# A nanobody against acyl-coenzyme A thioesterase THEM4, substitution by substitution

The target is acyl-coenzyme A thioesterase THEM4.

Target sequence: MFMPMCDAVYLPTFEGCLVCGQPHVNPQTLNRRFKVTPEGVQVSFQADIRQAGYRGIVHGGIITALLDETIGWAVAVSSKKFFVTGELTVRFVRPLPIGLTVTVLGRSLEHKSKYSIGEGEIKDENGTLYAKASGKFFHMRHDQALEVNSYLTFMENDLNILASV

Starting nanobody, numbered straight along the chain as shown: QVQLVESGGGLVQAEGSLRLSCLVSGDTSLFVFIGWYRQAPGKQREFVARINGNGKIEYADSVRGRFTISKDNSKKTLYLQMGSLQPEDTAVYYCRLRTIEPYWGQGTQVTVSS

This is the structural model for those sequences.
Amino acid sequence: MFMPMCDAVYLPTFEGCLVCGQPHVNPQTLNRRFKVTPEGVQVSFQADIRQAGYRGIVHGGIITALLDETIGWAVAVSSKKFFVTGELTVRFVRPLPIGLTVTVLGRSLEHKSKYSIGEGEIKDENGTLYAKASGKFFHMRHDQALEVNSYLTFMENDLNILASV
Amino acid sequence: QVQLVESGGGLVQAEGSLRLSCLVSGDTSLFVFIGWYRQAPGKQREFVARINGNGKIEYADSVRGRFTISKDNSKKTLYLQMGSLQPEDTAVYYCRLRTIEPYWGQGTQVTVSS
């Protein structure tokens, strides 16, 4: 019998964020927590009617928001920096049905002096690919990153990407 | 790559005091927490105290008020000041660092005699 994943490392949240925010601050938030993995960052997601585009199908903008934030956190964890998205290219491979549980995966690919490159994908439990993306994420200066970090909401044992011993 | 080396254990009389140190080396970025655990003979390893990445400190109920955890970032050293020691505090004390990966030190023996 496998042990549960009770020792998982999560990332902090911004209360007003469309993806990881708190419903009492942003009623439109997806209210998701991002988990750190050996490969990068992931988040589980299951849409309802509030995220629909065409009948029964998740809106492409929601898929894009999930990929942007997931990849962004992956590059942030790897680079130990915060960033702004400069470029994001999304390929919508299959319509994503409402109600289907998927995992959004993000990984860092490369760090350059001014930006990082990352990629991500959305798959269901059977490994079926629904979307994938790549992007360039421009680093903040350290003083700007400290300001951003000061507005995060940390649960106990959330990863602080700017801290060290 | 990351190493944790505990020191400062030993034999001490009940009601005595002892200070443990944990010297940290290697890359400790992406910090979640650092702390102390202990394992008495025949028992499971248990939480004692920790400092998390935003500086919040937690103690096990059994040591609250008697033990103080602190760290000196310039020396990359974690401390545990133990006061009012009792025989039931006898254990091997382990330093633990959690980044994305978990790390443990080798342990230092603390023995409290009555």
């Amino acid at each position: 019998m496998f042990m549960p994943m009770c020792d998982a490392v999560y990332l902090p949240t911004f209360e007003g964020c469309l993806v990881c925010g708190q419903p009492h601050v942003n009623p439109q938030t997806l209210n998701r927590r991002f988990k750190v993995t050996p490969e990068g960052v992931q988040v589980s997601f299951q849409a309802d009617i509030r995220q629909a585009g065409y009948r029964g199908i998740v809106h492409g903008g929601i898929i894009t928001a999930l990929l942007d934030e997931t990849i962004g956190w992956a590059v942030a964890v790897s680079s130990k920096k915060f960033f702004v998205t400069g470029e994001l290219t999304v390929r919508f491979v299959r319509p994503l049905p409402i109600g289907l549980t998927v995992t959004v995966l993000g990984r860092s690919l490369e760090h350059k002096s001014k930006y990082s490159i990352g990629e991500g994908e959305i798959k269901d439990e059977n490994g079926t690919l629904y979307a994938k993306a790549s992007g360039k994420f421009f680093h903040m200066r350290h003083d700007q990153a400290l300001e951003v970090n000061s507005y995060l909401t940390f649960m106990e044992n959330d990863l602080n990407i700017l801290a060290s011993v | 790559q990351v190493q944790l080396v505990e020191s400062g254990g030993g034999l001490v009389q009940a009601e005595g005091s002892l200070r443990l140190s944990c010297l940290v080396s290697g890359d400790t970025s992406l910090f979640v927490f650092i702390g102390w655990y202990r394992q008495a003979p025949g028992k499971q390893r248990e939480f004692v105290a920790r400092i998390n990445g935003n500086g919040k400190i937690e103690y096990a109920d059994s040591v609250r008020g008697r033990f103080t955890i602190s760290k000196d970032n310039s020396k990359k050293t974690l401390y545990l000041q133990m006061g009012s020691l009792q025989p039931e505090d006898t254990a091997v004390y382990y330093c633990r660092l959690r980044t994305i990966e978990p790390y443990w030190g080798q342990g230092t023996q603390v023995t409290v005699s009555s």

The complexes here are computed models, and every verdict on binding is a prediction drawn from them, not a laboratory measurement.

## Asp27→Pro / Phe31→Tyr

Both substitutions fall in CDR1. In the starting design, the first reference, binder Asp27 forms a salt bridge with target Lys80. Binder Phe31 packs against target Ala163, Ser164 and Val165, while its backbone hydrogen-bonds with the backbone of Asn160.

With Asp27→Pro / Phe31→Tyr, binding is predicted to come out weaker than for the reference, which stays in place. The new side chains have no reliably modelled position. Proline carries no charge, so losing the partner of Lys80 probably hurts, but the pair cannot be separated.

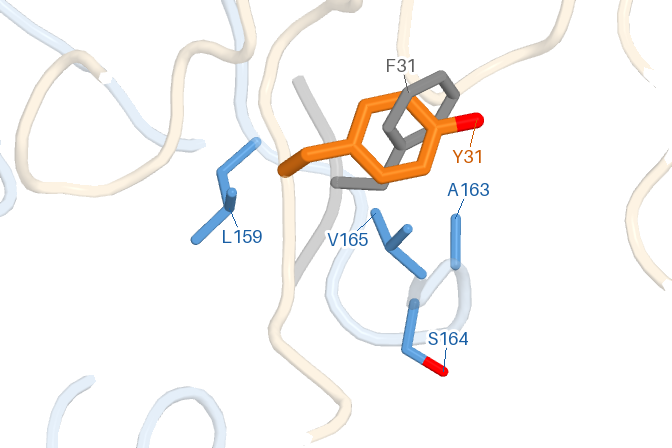
Phe31→Tyr beside target Leu159, Ala163, Ser164 and Val165, with the old side chain in gray, the new one in orange and target residues in blue. Throughout, dashed lines are the polar contacts of just the one model drawn; the text counts only contacts that most of the models share.

## Phe33→His

Phe33, also in CDR1, makes only a light contact with target Asn157.

Once the Phe33→His variant is adopted, the binder is predicted to hold the target more loosely, so the reference is unchanged. The model does not place His33 dependably. Histidine is smaller and more polar than phenylalanine, which may matter here, though so slight a contact explains little by itself.

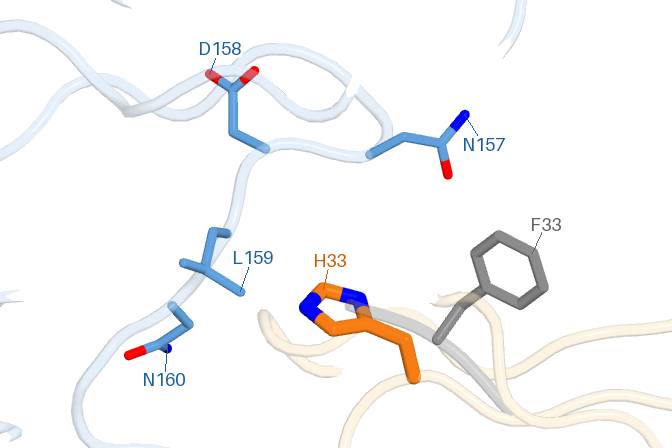
Phe33→His near target Asn157 and Leu159, with the variant laid onto the earlier design's pose.

## Phe31→Leu / Leu97→Arg

This round returns to Phe31, with its packing on Ala163, Ser164 and Val165, and adds Leu97 in CDR3, which only grazes target Val165.

For the Phe31→Leu / Leu97→Arg variant, the interface with the target is predicted to be worse, and the reference stands. Neither new residue can be located with assurance. Arginine brings a positive charge close to a greasy valine, a plausible cost, but the round does not show which substitution is responsible.

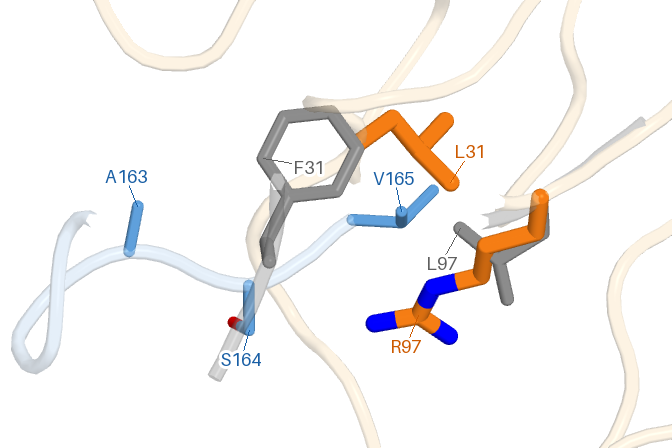
Phe31→Leu and Leu97→Arg near target Ala163, Ser164 and Val165, with the variant laid onto the earlier design's pose.

## Ser29→Lys

Ser29 in CDR1 packs against target Lys80 and hydrogen-bonds to it.

Relative to the reference, Ser29→Lys is predicted to disfavor complex formation with the target, and it is not kept. The new contacts are too uncertain to read. The likely problem is charge: a lysine here would face another lysine, and the two repel.

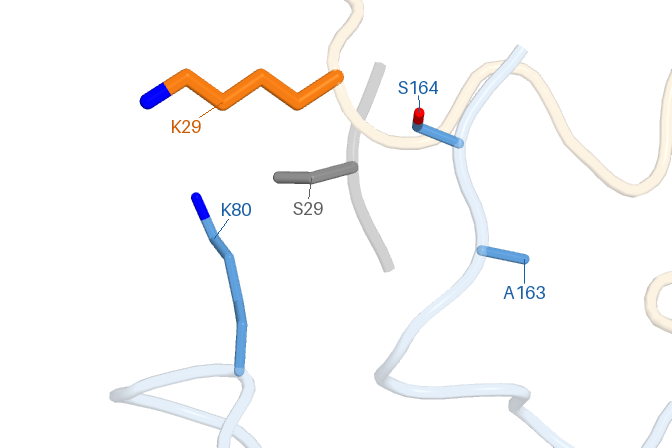
Ser29→Lys near target Lys80, Ala163 and Ser164, with the variant laid onto the earlier design's pose.

## Gly53→Leu / Ile100→Phe

Gly53 sits in CDR2, where its backbone hydrogen-bonds to target Asn160. Ile100, in CDR3, packs on target Val36.

The Gly53→Leu / Ile100→Phe variant is predicted to lose affinity, leaving the reference as it was. Its modelled placement is not trustworthy. Both new side chains are larger than the old ones, so crowding is a reasonable suspicion, at either site or both.

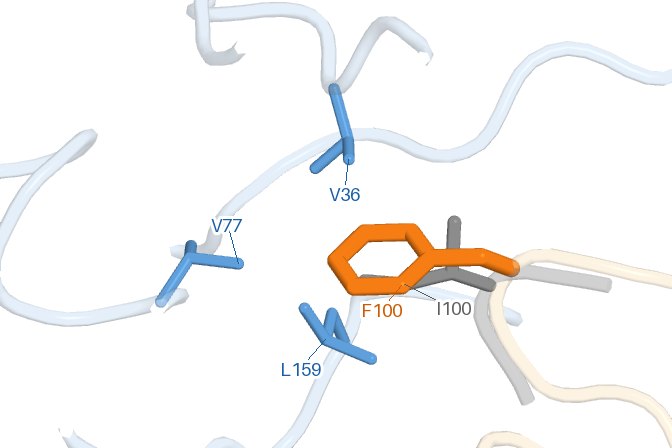
Ile100→Phe near target Val36, Val77 and Leu159, with the variant laid onto the earlier design's pose.

## Phe31→Ala / Gly53→Ser

Two familiar positions change together: Phe31, packed on Ala163, Ser164 and Val165, and Gly53, with its backbone hydrogen bond to Asn160.

In the mutant Phe31→Ala / Gly53→Ser, target binding is predicted to be diminished, and the reference holds. No firm contacts can be assigned to either new residue. Alanine offers far less hydrophobic surface than phenylalanine, which probably contributes; the share due to Ser53 is unknown.

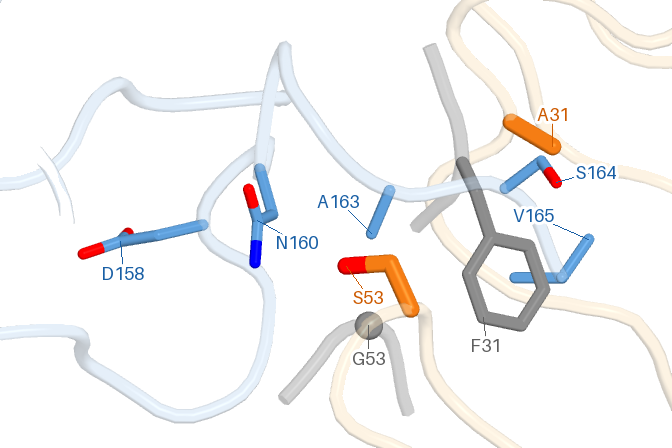
Phe31→Ala and Gly53→Ser near target Asn160, Ala163, Ser164 and Val165.

## Asn54→Ser

Asn54 lies next to Gly53 in CDR2 and makes only a marginal contact with target Phe154.

With Asn54→Ser, binding is predicted to come out stronger than for the reference, so Ser54 is carried forward. The serine now packs against Phe154. It is smaller and less polar than asparagine, which may suit an aromatic neighbor better.

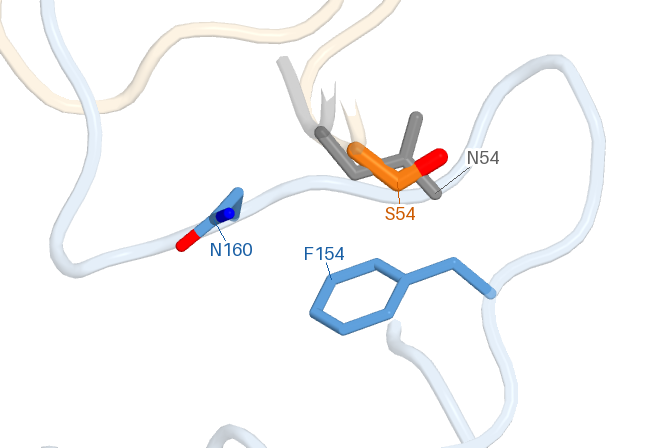
Asn54→Ser near target Phe154 and Asn160.

## Glu58→Lys / Pro102→Asp

Glu58, in CDR2, lies close to target Glu156, so two negative charges sit near each other. Pro102, in CDR3, has no steady contact with the target.

Once the Glu58→Lys / Pro102→Asp variant is adopted, the binder is predicted to hold the target more tightly, and both substitutions join the reference. Lys58 packs on Glu156 and forms a salt bridge with it, while Asp102 still touches nothing steadily. Turning repulsion into attraction is the likeliest explanation, although the two changes were never tested apart.

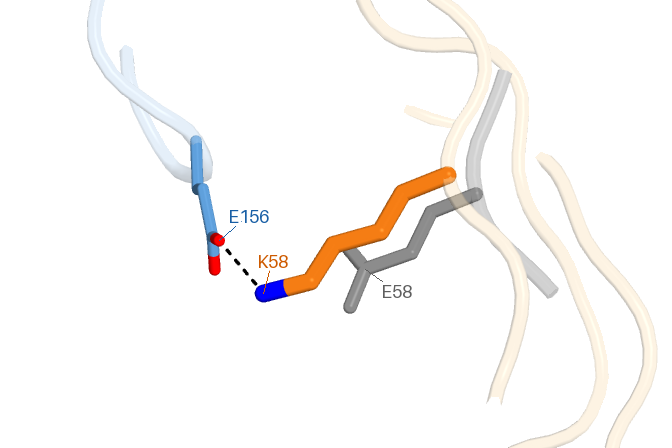
Glu58→Lys beside target Glu156.

## Gly53→Tyr

Gly53 changes alone this time; its backbone still hydrogen-bonds to target Asn160.

For the Gly53→Tyr variant, the interface with the target is predicted to be far worse, and the reference is retained. Tyr53 has no dependable modelled position. Glycine has no side chain and tyrosine has a big one, so lack of room is the natural inference.

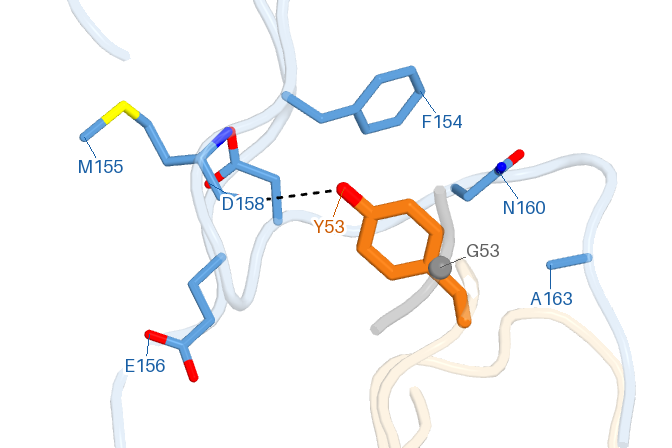
Gly53→Tyr near target Phe154, Glu156, Asn160 and Ala163.

## Phe33→Ile / Arg50→Leu

In the current reference, CDR1 Phe33 packs on target Asn157. CDR2 Arg50 packs on target Glu156 and forms a salt bridge with it.

Relative to the reference, Phe33→Ile / Arg50→Leu is predicted to disfavor complex formation strongly, and neither is kept. The replacements cannot be placed with any certainty. Leucine cannot pair with the charge on Glu156, a probable large cost, but Phe33 changed too, and its part remains open.

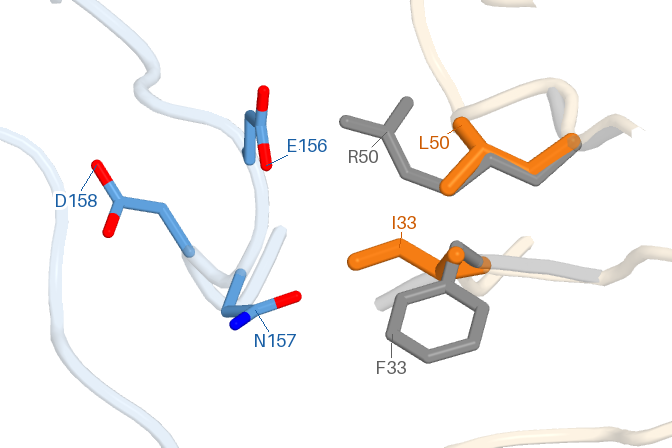
Phe33→Ile and Arg50→Leu near target Glu156, Asn157 and Asp158, with the variant laid onto the earlier design's pose.

## Val32→Lys / Ser54→Leu

Val32 in CDR1 packs on target Val9, Asn157 and Leu159. Ser54, gained earlier, packs on target Phe154.

The Val32→Lys / Ser54→Leu variant is predicted to lose a great deal of affinity, so the reference keeps Val32 and Ser54. The model gives no solid contacts for the new pair. A charged lysine is a poor match for Val9 and Leu159, which likely accounts for some of the loss; Leu54's effect is not isolated.

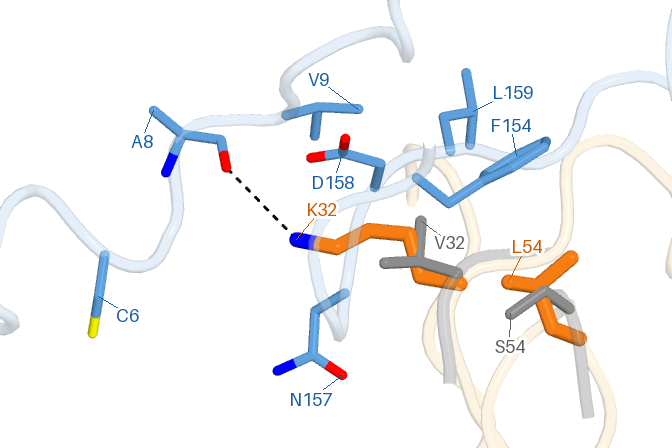
Val32→Lys and Ser54→Leu near target Val9, Phe154, Asn157 and Leu159.

## Leu30→Lys / Phe31→Ile

These CDR1 neighbors both matter to the modelled interface. Leu30 packs on target Lys80, Leu159 and Ile161, and shares a backbone hydrogen bond with Ala163. Phe31 packs on Ala163, Ser164 and Val165, with backbone hydrogen bonds to Asn160 and Ala163.

In the mutant Leu30→Lys / Phe31→Ile, target binding is predicted to be severely diminished, and the reference survives. Neither replacement has a position worth interpreting. Lys30 would put a positive charge near Lys80 and among hydrophobic residues, a likely penalty, though Ile31 may share the blame.

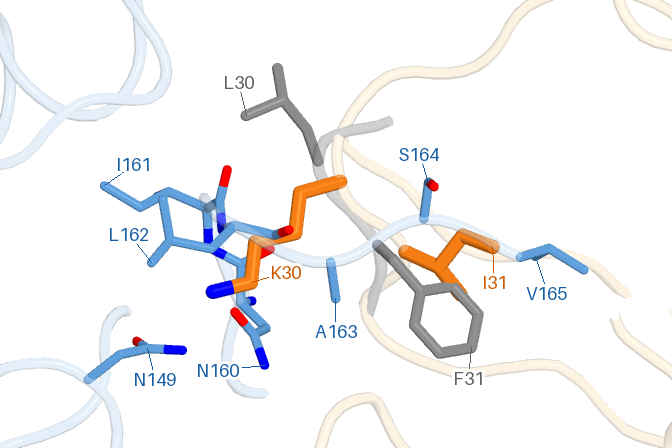
Leu30→Lys and Phe31→Ile near target Asn160, Ile161, Ala163 and Val165, with the variant laid onto the earlier design's pose.

## Leu30→Gln

Leu30 now changes alone, starting from the same packing on Lys80, Leu159 and Ile161.

With Leu30→Gln, binding is predicted to come out weaker than for the reference, which stays. Here the contacts can be read. Gln30 keeps the packing and the backbone bond to Ala163, and its side chain adds a hydrogen bond to the backbone of Val77. Elsewhere, Thr28 loses its hydrogen bond to the Val165 backbone, Ser29 its packing on Lys80, and Phe31 its backbone bond with Ala163. The one gain probably does not repay those losses.

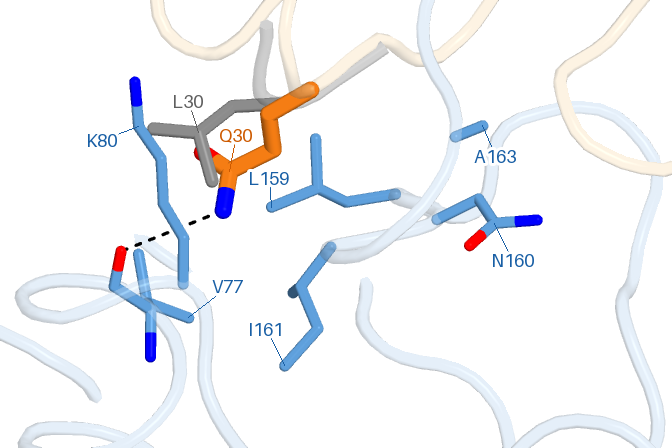
Leu30→Gln near target Val77, Lys80, Leu159 and Ile161.

## Thr28→Ser / Phe31→Leu

Thr28 in CDR1 packs on target Val165, and its side chain hydrogen-bonds to that residue's backbone. Phe31 has the contacts described above.

Once the Thr28→Ser / Phe31→Leu variant is adopted, the binder is predicted to hold the target more tightly, and both substitutions are carried forward. Ser28 and Leu31 reproduce the old contacts. Framework residue Asn73 newly packs on Val165, while Lys58 gives up its packing on Glu156. This small exchange does not clearly explain the improvement, nor does it divide the credit.

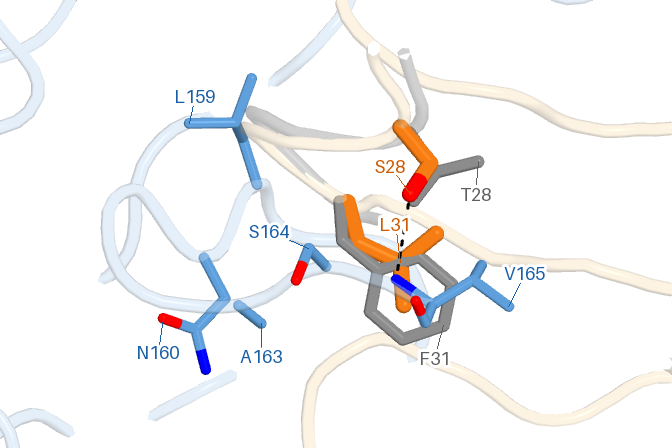
Thr28→Ser and Phe31→Leu near target Asn160, Ala163, Ser164 and Val165.

## Glu101→Asn

Glu101, in CDR3, has no steady contact with the target.

For the Glu101→Asn variant, the interface with the target is predicted to be better, and Asn101 enters the reference. It makes no steady contact either. The substitution removes a negative charge, but nothing in the modelled contacts says why that should help.

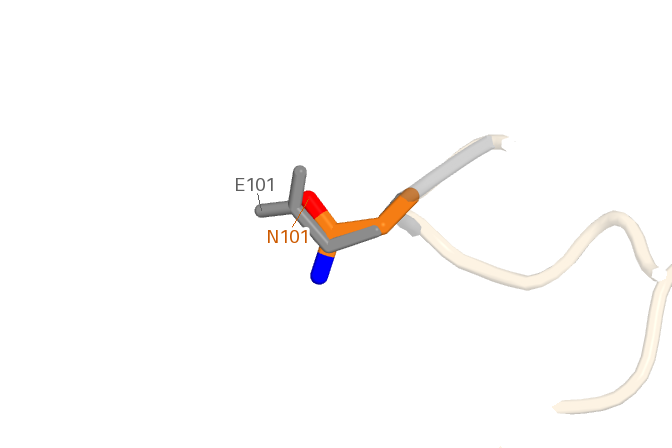
Glu101→Asn, with no target residue close enough to be drawn.

## The best design

The Glu101→Asn variant is the overall best, predicted to bind far better than the starting design. It combines Thr28→Ser, Phe31→Leu, Asn54→Ser, Glu58→Lys, Glu101→Asn and Pro102→Asp.

Final nanobody: QVQLVESGGGLVQAEGSLRLSCLVSGDSSLLVFIGWYRQAPGKQREFVARINGSGKIKYADSVRGRFTISKDNSKKTLYLQMGSLQPEDTAVYYCRLRTINDYWGQGTQVTVSS

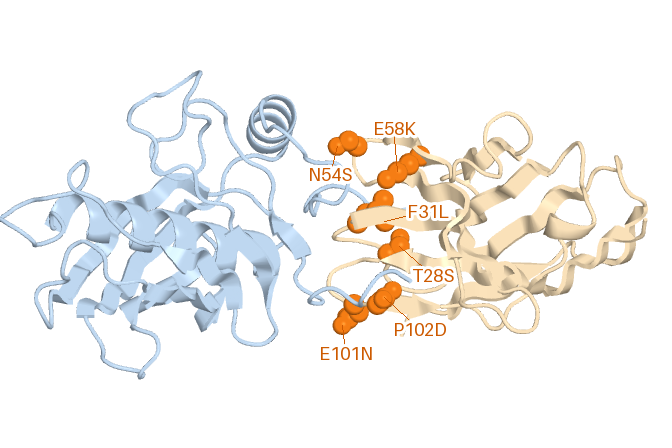
The whole final complex, with the target in pale blue, the binder in pale orange and the side chains that differ from the start as orange spheres.

## What this target wants from a binder

The predictions favor a CDR1 that is mostly hydrophobic where it meets the target's Leu159 to Val165 stretch. Position 30 suits leucine: glutamine alone is predicted to weaken binding, and lysine fails in a pair. Position 31 accepts leucine in the final setting, though the same residue failed earlier alongside Arg97, so its neighbors matter. Valine at 32 and phenylalanine at 33 are best left alone, with the caution that Val32 was only tested in a pair.

Around target Lys80, keep Ser29 and avoid adding positive charge; Asp27 offers a fitting negative partner. Around target Glu156, the reverse holds: Arg50 and Lys58 supply positive charge, though neither was tested alone.

In CDR2, keep position 53 as glycine. Every replacement tried there coincides with a predicted loss, and tyrosine does so alone. Next to it, a small serine at 54 is favored near Phe154. In CDR3, Ile100 packs on Val36 and Leu159, and the larger phenylalanine was not favored in its one paired test. The gain from Asn101 is a reminder that contacts do not explain every prediction.